# Fitting an antibody to copper resistance protein C

On copper resistance protein C from Pseudomonas, our antibody Fv covers a loop and its flanking strands, where aspartate, threonine, histidine and lysine sit close together. Beside them lies a hydrophobic patch of phenylalanine and valine.

Target: MLLKKALTTAALLGSLLAASSVFAHAHLKSQVPAADSTVSAPTELRLVFSEGVEATFTKVTINGVPAKKLATEGSDKKTLIVTPDAPLTAGEYKVEWHAVSVDTHKSEGAYSFKVGQ

Starting binder: VH: EVQLQESGPSLVKPSQTLSLTCSVTGDSISSRSWSWIRKFPGNKLEYMGYIRSDGSNNYHPSLKSRISITRDTSKNQYYLQLNSVTTEDTATYYCASGSFKVWGAGTTVTVSS VL: DIVLTQSPATLSVTPGDSVSLSCRASQSIEFFVHWYQQKSHESPRLLIKYAALSLSGIPSRFSGSGSGTDFTLSINSVETEDFGMYFCQQISELPRTFGGGTKLEIK

This is the structural model for those sequences.
């Protein structure tokens, strides 16, 4: 009984220590369509960042093709609305992004999703 | 409208810790990052480091062993601590928003025995 | 660290003159440079962000240009209010660094 309580306490403390990771720059928190999902053809992508981003200086490509338009949504500028250059058809899509945060920091990343028929 | 104001001692003795406060009004300190910059005699500016919206920080490598930037979200303030100061730490200290659009008025700190 | 070299160190001019202030980076920083004005007993004032974008409320006589390693702040028809220090800052990487400044003074 005491050993089980001690192991539980150690696991919680270990979990708290492991959860203290730090990111230096804006990072992508979520996406619509979500990473690794299969969806109907979207007319826009929504990228939610941990910090506000500057659409003017941010770059997004979809299968290597630059987005037609980038704009931020909301006063915090954390959601980037991405308009594809052309309608998306069935297939796999790699989204690559290079962001500039409102606090002047650069970051980058990539993710993929699929469009089904 | 966002405003920043530095406060703290104007005179610190060598080997002591320099402690400064930046008071922020018009925005939550949790909404963005905040920086400390200093200007030495002779008009040389040095970026000292910043605290991010999540409370983590990044420091100039030359100061990393003796600098600490912290915050108190309930007071809407963030802080600079610089340990083991020497006369070379004599400067005007500024707080600024992470975008560098908004700066405090600055506070001059002299390190002298 | 990225070194920014500003020239000239001092620029003596008469009000009405047009001037250019140089900032050169030790490596490419693309367009990641800010320009500041600092007058005596004041804090720095951000004039130009990202090499060429003026902040709201900045007089149109101030403009920025350049990319890569060579950047210019131009002041078209200097006014008496413009005398003071001008600094460039790179925001391409950490630590952020500043140039040594150009003093704009009356001739």
């Amino acid at each position: 009984m005491l050993l089980k309580k001690a192991l539980t306490t150690a696991a919680l403390l270990g979990s708290l220590l492991a959860a203290s990771s730090v990111f230096a720059h804006a990072h992508l928190k979520s996406q619509v369509p979500a990473a690794d999902s299969t969806v109907s053809a979207p007319t826009e992508l929504r990228l939610v960042f941990s910090e506000g981003v500057e659409a003017t200086f941010t770059k997004v490509t979809i299968n290597g093709v630059p987005a037609k338009k980038l704009a931020t949504e909301g006063s915090d500028k954390k959601t980037l609305i991405v308009t594809p250059d052309a309608p998306l058809t069935a297939g796999e899509y790699k989204v690559e992004w290079h962001a500039v945060s409102v606090d002047t920091h650069k970051s980058e990343g990539a993710y993929s999703f699929k469009v089904g028929q | 409208e966002v405003q920043l104001q530095e406060s703290g001692p104007s005179l610190v003795k060598p080997s002591q810790t320099l402690s400064l406060t930046c008071s922020v009004t018009g925005d939550s300190i949790s909404s963005r990052s905040w920086s400390w910059i200093r200007k030495f005699p002779g008009n040389k500016l040095e970026y000292m480091g910043y605290i991010r919206s999540d409370g983590s920080n990044n420091y100039h490598p030359s100061l990393k062993s003796r600098i600490s930037i912290t915050r108190d979200t309930s007071k809407n303030q963030y802080y600079l601590q610089l340990n083991s100061v020497t006369t070379e730490d004599t400067a005007t200290y500024y707080c600024a928003s992470g975008s560098f659009k908004v700066w405090g008025a600055g506070t001059t700190v002299t390190v002298s025995s | 660290d990225i070194v920014l070299t500003q020239s000239p160190a001092t620029l003596s001019v008469t009000p009405g003159d047009s001037v250019s202030l140089s900032c050169r980076a030790s490596q490419s920083i693309e367009f990641f440079v800010h320009w500041y004005q600092q007058k005596s007993h004041e804090s720095p004032r951000l004039l130009i962000k990202y090499a060429a974008l003026s902040l709201s409320g900045i007089p149109s006589r101030f403009s920025g240009s350049g990319s890569g390693t060579d950047f210019t702040l131009s002041i078209n028809s200097v006014e008496t209010e413009d005398f003071g220090m001008y600094f460039c800052q790179q925001i391409s990487e950490l630590p952020r660094t500043f140039g040594g400044g150009t003093k704009l003074e009356i001739k």

Every structure and binding outcome here is computed, not measured. HC and LC mark the binder's heavy and light chains, each numbered sequentially; residues without a chain label belong to the target. Each variant is built on the current lead and compared with it.

## 1. HC Y50W + LC F32Y

HC Y50, in CDR-H2, hydrogen-bonds to the A24 backbone and rests against H105. LC F32, in CDR-L1, lies against V100 and K106. If we swap in tryptophan and tyrosine, does the binder hold on any differently?

Prediction: Yes, its hold weakens. No reliable bound structure emerges, so contacts cannot tell us how either larger side chain contributes.

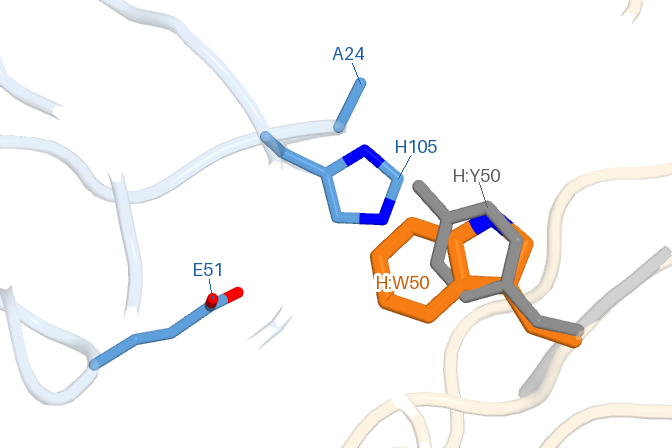
HC Y50W overlaid on the earlier pose, with the old side chain gray, the new one orange, and target A24, E51 and H105 blue. Dashes in these pictures mark polar contacts in a single prediction; a bond that most other predictions lack is treated as absent in the text.

## 2. LC F32Y

This edit alone adds a hydroxyl to the ring touching V100 and K106. Is binding weaker or stronger?

Prediction: Weaker. The binder's placement is again uncertain. Perhaps this partly hydrophobic spot lacks room or a hydrogen-bonding partner for the hydroxyl.

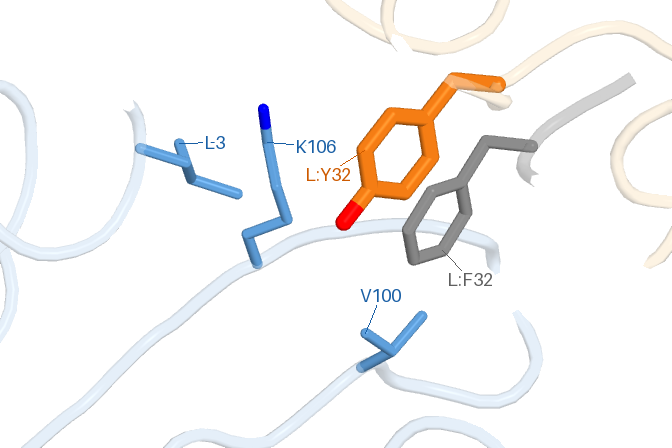
LC F32Y with target V100 and K106.

## 3. LC F32N + LC S92A

Both original residues meet K106, LC F32 through packing and LC S92, in CDR-L3, through hydrogen bonds. With asparagine and alanine instead, would the binder hold more firmly?

Prediction: No, far less firmly. There is no dependable pose to inspect, but losing both the ring and the serine hydroxyl plausibly leaves K106 poorly held.

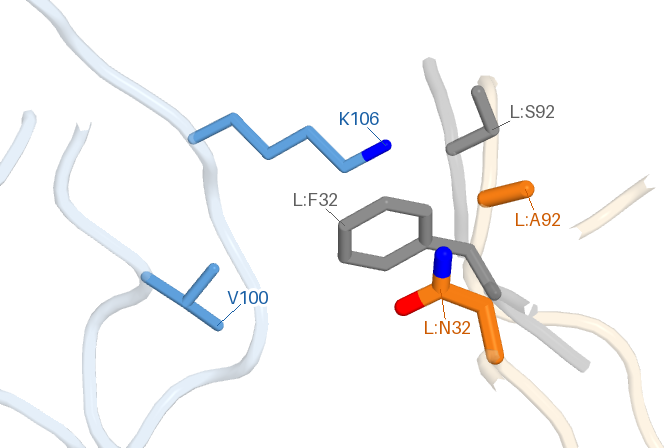
LC F32N + LC S92A beside target V100 and K106.

## 4. HC Y50L + LC Y50F + LC I91H

HC Y50 contacts A24 and H105, LC Y50 in CDR-L2 covers F57 and V100, and LC I91 in CDR-L3 touches T104. Is this variant a worse binder than the current lead?

Prediction: Yes, much worse. Its contacts are unresolved. Removing a ring beside H105 or crowding T104 with histidine could hurt, but the effects cannot be separated.

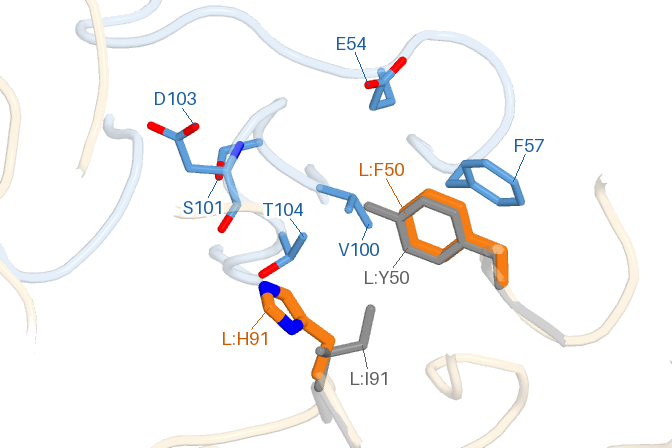
LC Y50F + LC I91H overlaid on the earlier pose near target F57, V100 and T104.

## 5. HC G98E

HC G98, in CDR-H3, has no side chain and only grazes D103 and T104. In which direction does glutamate push binding?

Prediction: Upward, making this the current lead. HC E98 lies against D103 and H105, hydrogen-bonds to H105, and bonds to T104 through its own backbone. It probably fills unused space while giving the histidine a polar partner.

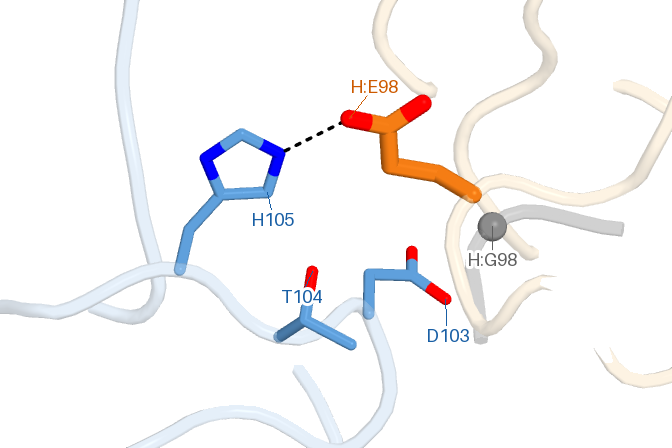
HC G98E with target D103, T104 and H105.

## 6. HC S56D + HC E98D

HC S56, in CDR-H2, makes no lasting target contact, while HC E98 spans D103 to H105. What happens to binding when both become aspartate?

Prediction: It probably deteriorates. HC D98 keeps the hydrogen bonds but loses the packing against D103, and LC L94 loses its contact with H105. HC D56 remains unengaged, so the shorter reach at HC 98 is the likelier, though unproven, cause.

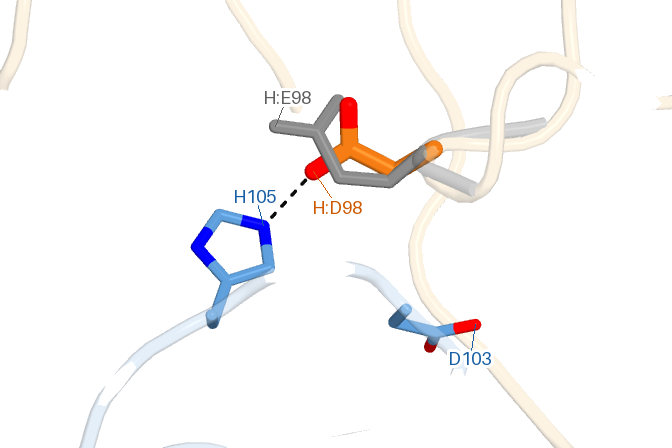
HC E98D near target D103 and H105, with the old binder overlaid on the new pose.

## 7. HC S56W + HC E98N + HC S99R

Alongside the unengaged HC S56 and the H105 partner HC E98, this variant changes HC S99, which skims V102, D103 and T104. Does the binder hold on any differently?

Prediction: Yes, it loses much of its hold. No clear pose forms. Losing the carboxylate or adding bulk could disturb how CDR-H3 meets the target loop.

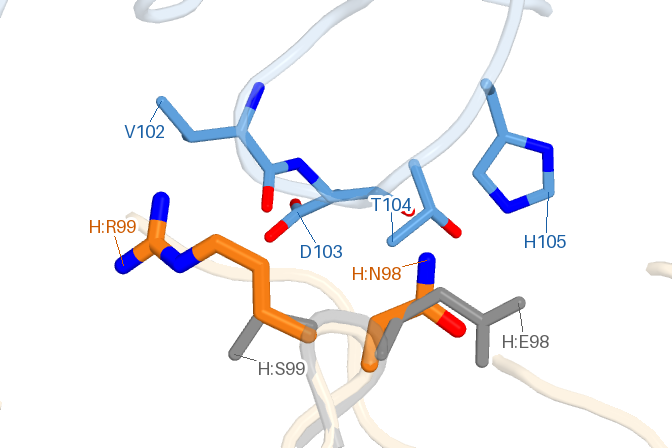
HC E98N + HC S99R overlaid on the earlier pose beside target V102 through H105.

## 8. LC F31L + LC L53S

LC F31 in CDR-L1 and LC L53 in CDR-L2 both lean on F57. Is binding weaker or stronger with smaller side chains?

Prediction: Neither, so the current lead stays. Both replacements merely brush F57, suggesting that close packing from these two positions is dispensable.

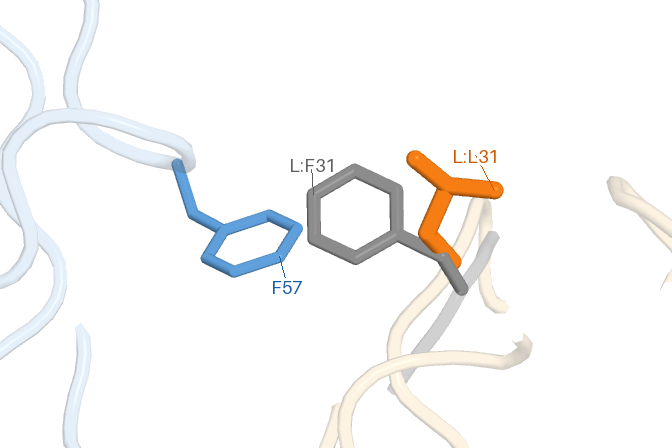
LC F31L beside target F57.

## 9. HC R32I + HC S56T + LC I91A

HC R32, in CDR-H1, hardly reaches D103, HC S56 has no regular partner, and LC I91 sits against T104. Would these edits give a firmer hold?

Prediction: No, a far looser one. Alanine might leave a cavity beside T104, but without a trustworthy pose the HC edits remain suspects too.

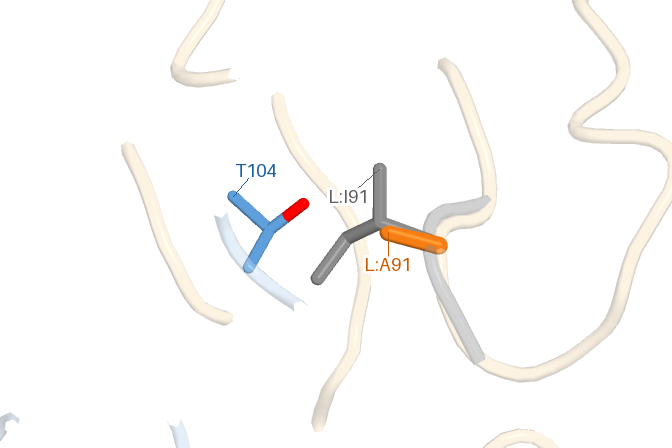
LC I91A overlaid on the earlier pose near target T104.

## 10. HC Y50L + HC R52I + LC R96L

In the current lead, HC Y50 touches H105 and its CDR-H2 neighbor HC R52 touches A24. LC R96, in CDR-L3, hydrogen-bonds to T104 and H105. Is the binder worse with aliphatic residues at all three?

Prediction: Yes, far worse, with no settled binding geometry. Leucine cannot reproduce the side-chain hydrogen bonds of LC R96, which may account for part of the loss.

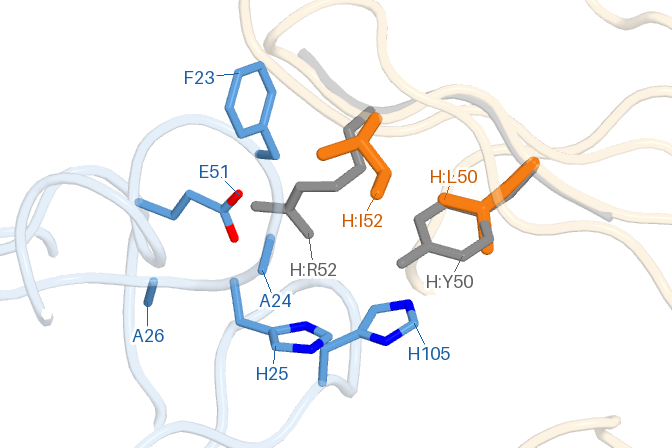
HC R52I + HC Y50L overlaid on the earlier pose near target A24, E51 and H105.

## 11. HC F100S

HC F100, in CDR-H3, rests its ring against T104. In which direction does a small, polar serine push binding?

Prediction: Nowhere much, and the edit is not kept. The serine makes no lasting contact, and HC E98 loses its backbone bond to T104. LC Y50 now packs against that threonine, which may compensate.

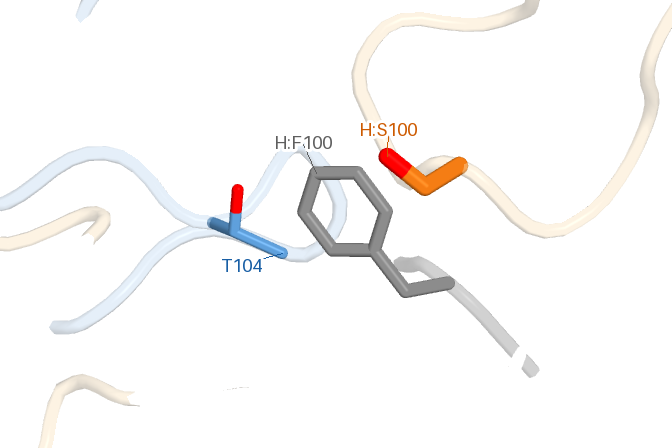
HC F100S beside target T104.

## 12. HC R32H + HC S33R

In CDR-H1, HC R32 grazes D103, while HC S33 hydrogen-bonds to it through both backbone and side chain. What happens to binding with histidine and arginine here?

Prediction: It probably stays level, and the current lead is unchanged. HC H32 still only grazes D103. HC R33 keeps the backbone bond, forms salt bridges with E51 and D103, and packs against D103 and H105. The cost of stripping water from these charges may cancel the benefit.

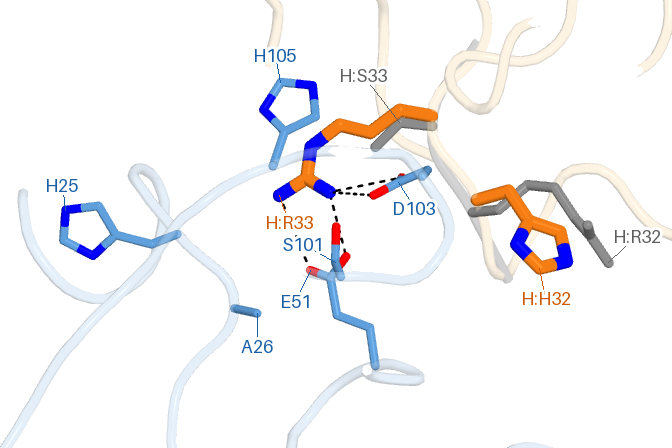
HC R32H + HC S33R near target E51, D103 and H105.

## 13. HC Y50L + LC F32R + LC S92D

HC Y50 meets H105, LC F32 covers V100 and K106, and the LC S92 backbone bonds to K106. If we replace all three residues, does the hold change?

Prediction: Yes, it weakens sharply. The complex is too uncertain to read, but both rings are gone, and arginine could place an unwelcome positive charge beside K106.

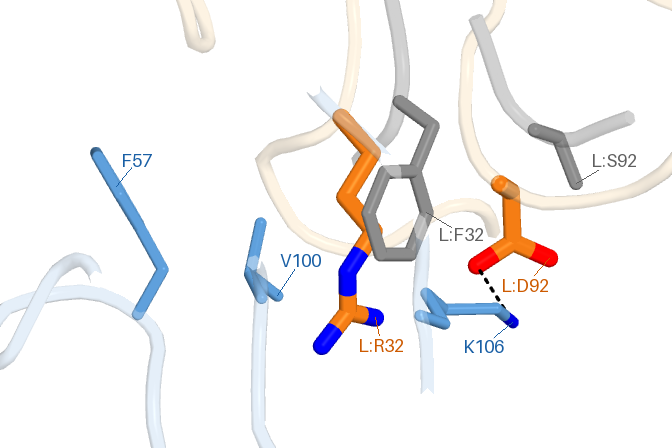
LC F32R + LC S92D with target F57, V100 and K106.

## 14. HC R52H + LC L94E

HC R52 lies against A24, and LC L94, in CDR-L3, against H105. Is binding weaker or stronger with histidine and glutamate?

Prediction: Stronger, and both edits join the current lead. HC H52 keeps the A24 contact and adds a hydrogen bond to E51. LC E94 only skims H105, while LC R96 gains packing against T104 and H105. The new bond and the closer fit may both help, though neither edit is tested alone.

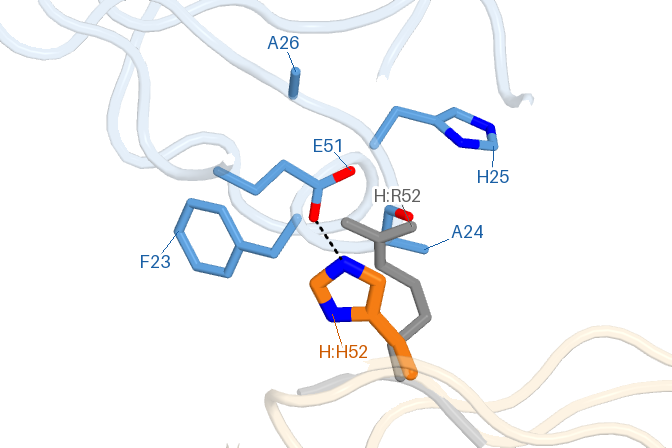
HC R52H near target A24 and E51.

## 15. LC K49R + LC L53A + LC E94D

LC K49, a framework residue beside CDR-L2, has no stable target contact. LC L53 touches F57, and LC E94 brushes H105. With these edits, would the binder hold more firmly?

Prediction: Yes, more firmly, and all three are kept. LC R49 forms a salt bridge with E54, LC A53 still meets F57, and LC D94 has no lasting partner on the target. Arginine's longer reach is a plausible explanation, although its effect is not isolated.

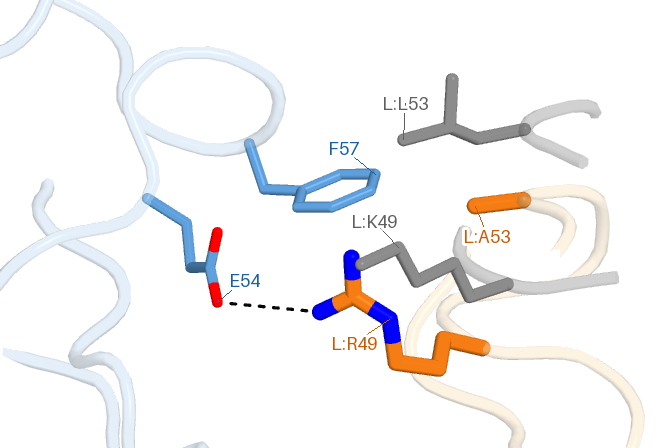
LC K49R + LC L53A with target E54 and F57.

## What this target wants from a binder

The best design carries HC R52H + HC G98E + LC K49R + LC L53A + LC L94D. It is predicted to bind far better than the start, with a confidently modelled interface.

Final binder: VH: EVQLQESGPSLVKPSQTLSLTCSVTGDSISSRSWSWIRKFPGNKLEYMGYIHSDGSNNYHPSLKSRISITRDTSKNQYYLQLNSVTTEDTATYYCASESFKVWGAGTTVTVSS VL: DIVLTQSPATLSVTPGDSVSLSCRASQSIEFFVHWYQQKSHESPRLLIRYAAASLSGIPSRFSGSGSGTDFTLSINSVETEDFGMYFCQQISEDPRTFGGGTKLEIK

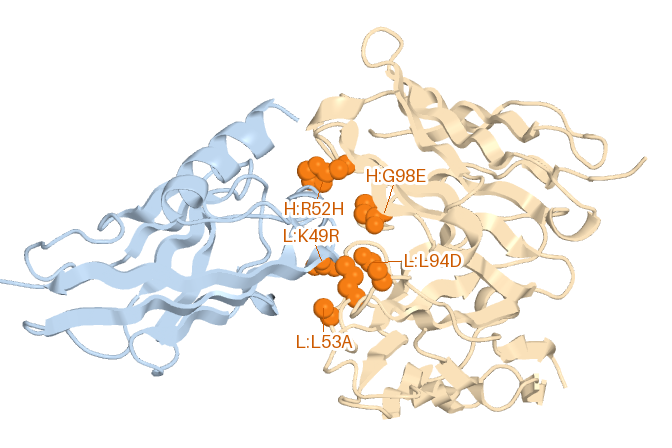
The final complex, with the target pale blue, the binder pale orange and side chains that differ from the start as orange spheres.

The predictions favor hydrogen-bonding partners along D103 to K106: HC S33 for D103, HC E98 and LC R96 for T104 and H105, and LC S92 for K106. Glutamate at HC 98 is the only edit with a predicted gain on its own.

Around that polar center they favor aromatic packing, most clearly phenylalanine at LC 32 against V100 and K106. The best design also retains HC Y50 against H105 and LC Y50 against F57 and V100. At the rim, the target's acids appear to reward a hydrogen-bonding HC H52 near E51 and a positive LC R49 near E54. LC 31, LC 53 and HC 100 tolerate smaller side chains.

The predictions argue against even an added hydroxyl at LC 32. On evidence from combined edits only, they also discourage shortening HC E98 or replacing HC Y50, LC I91, LC S92 or LC R96. Extra salt bridges alone do not guarantee better predicted binding.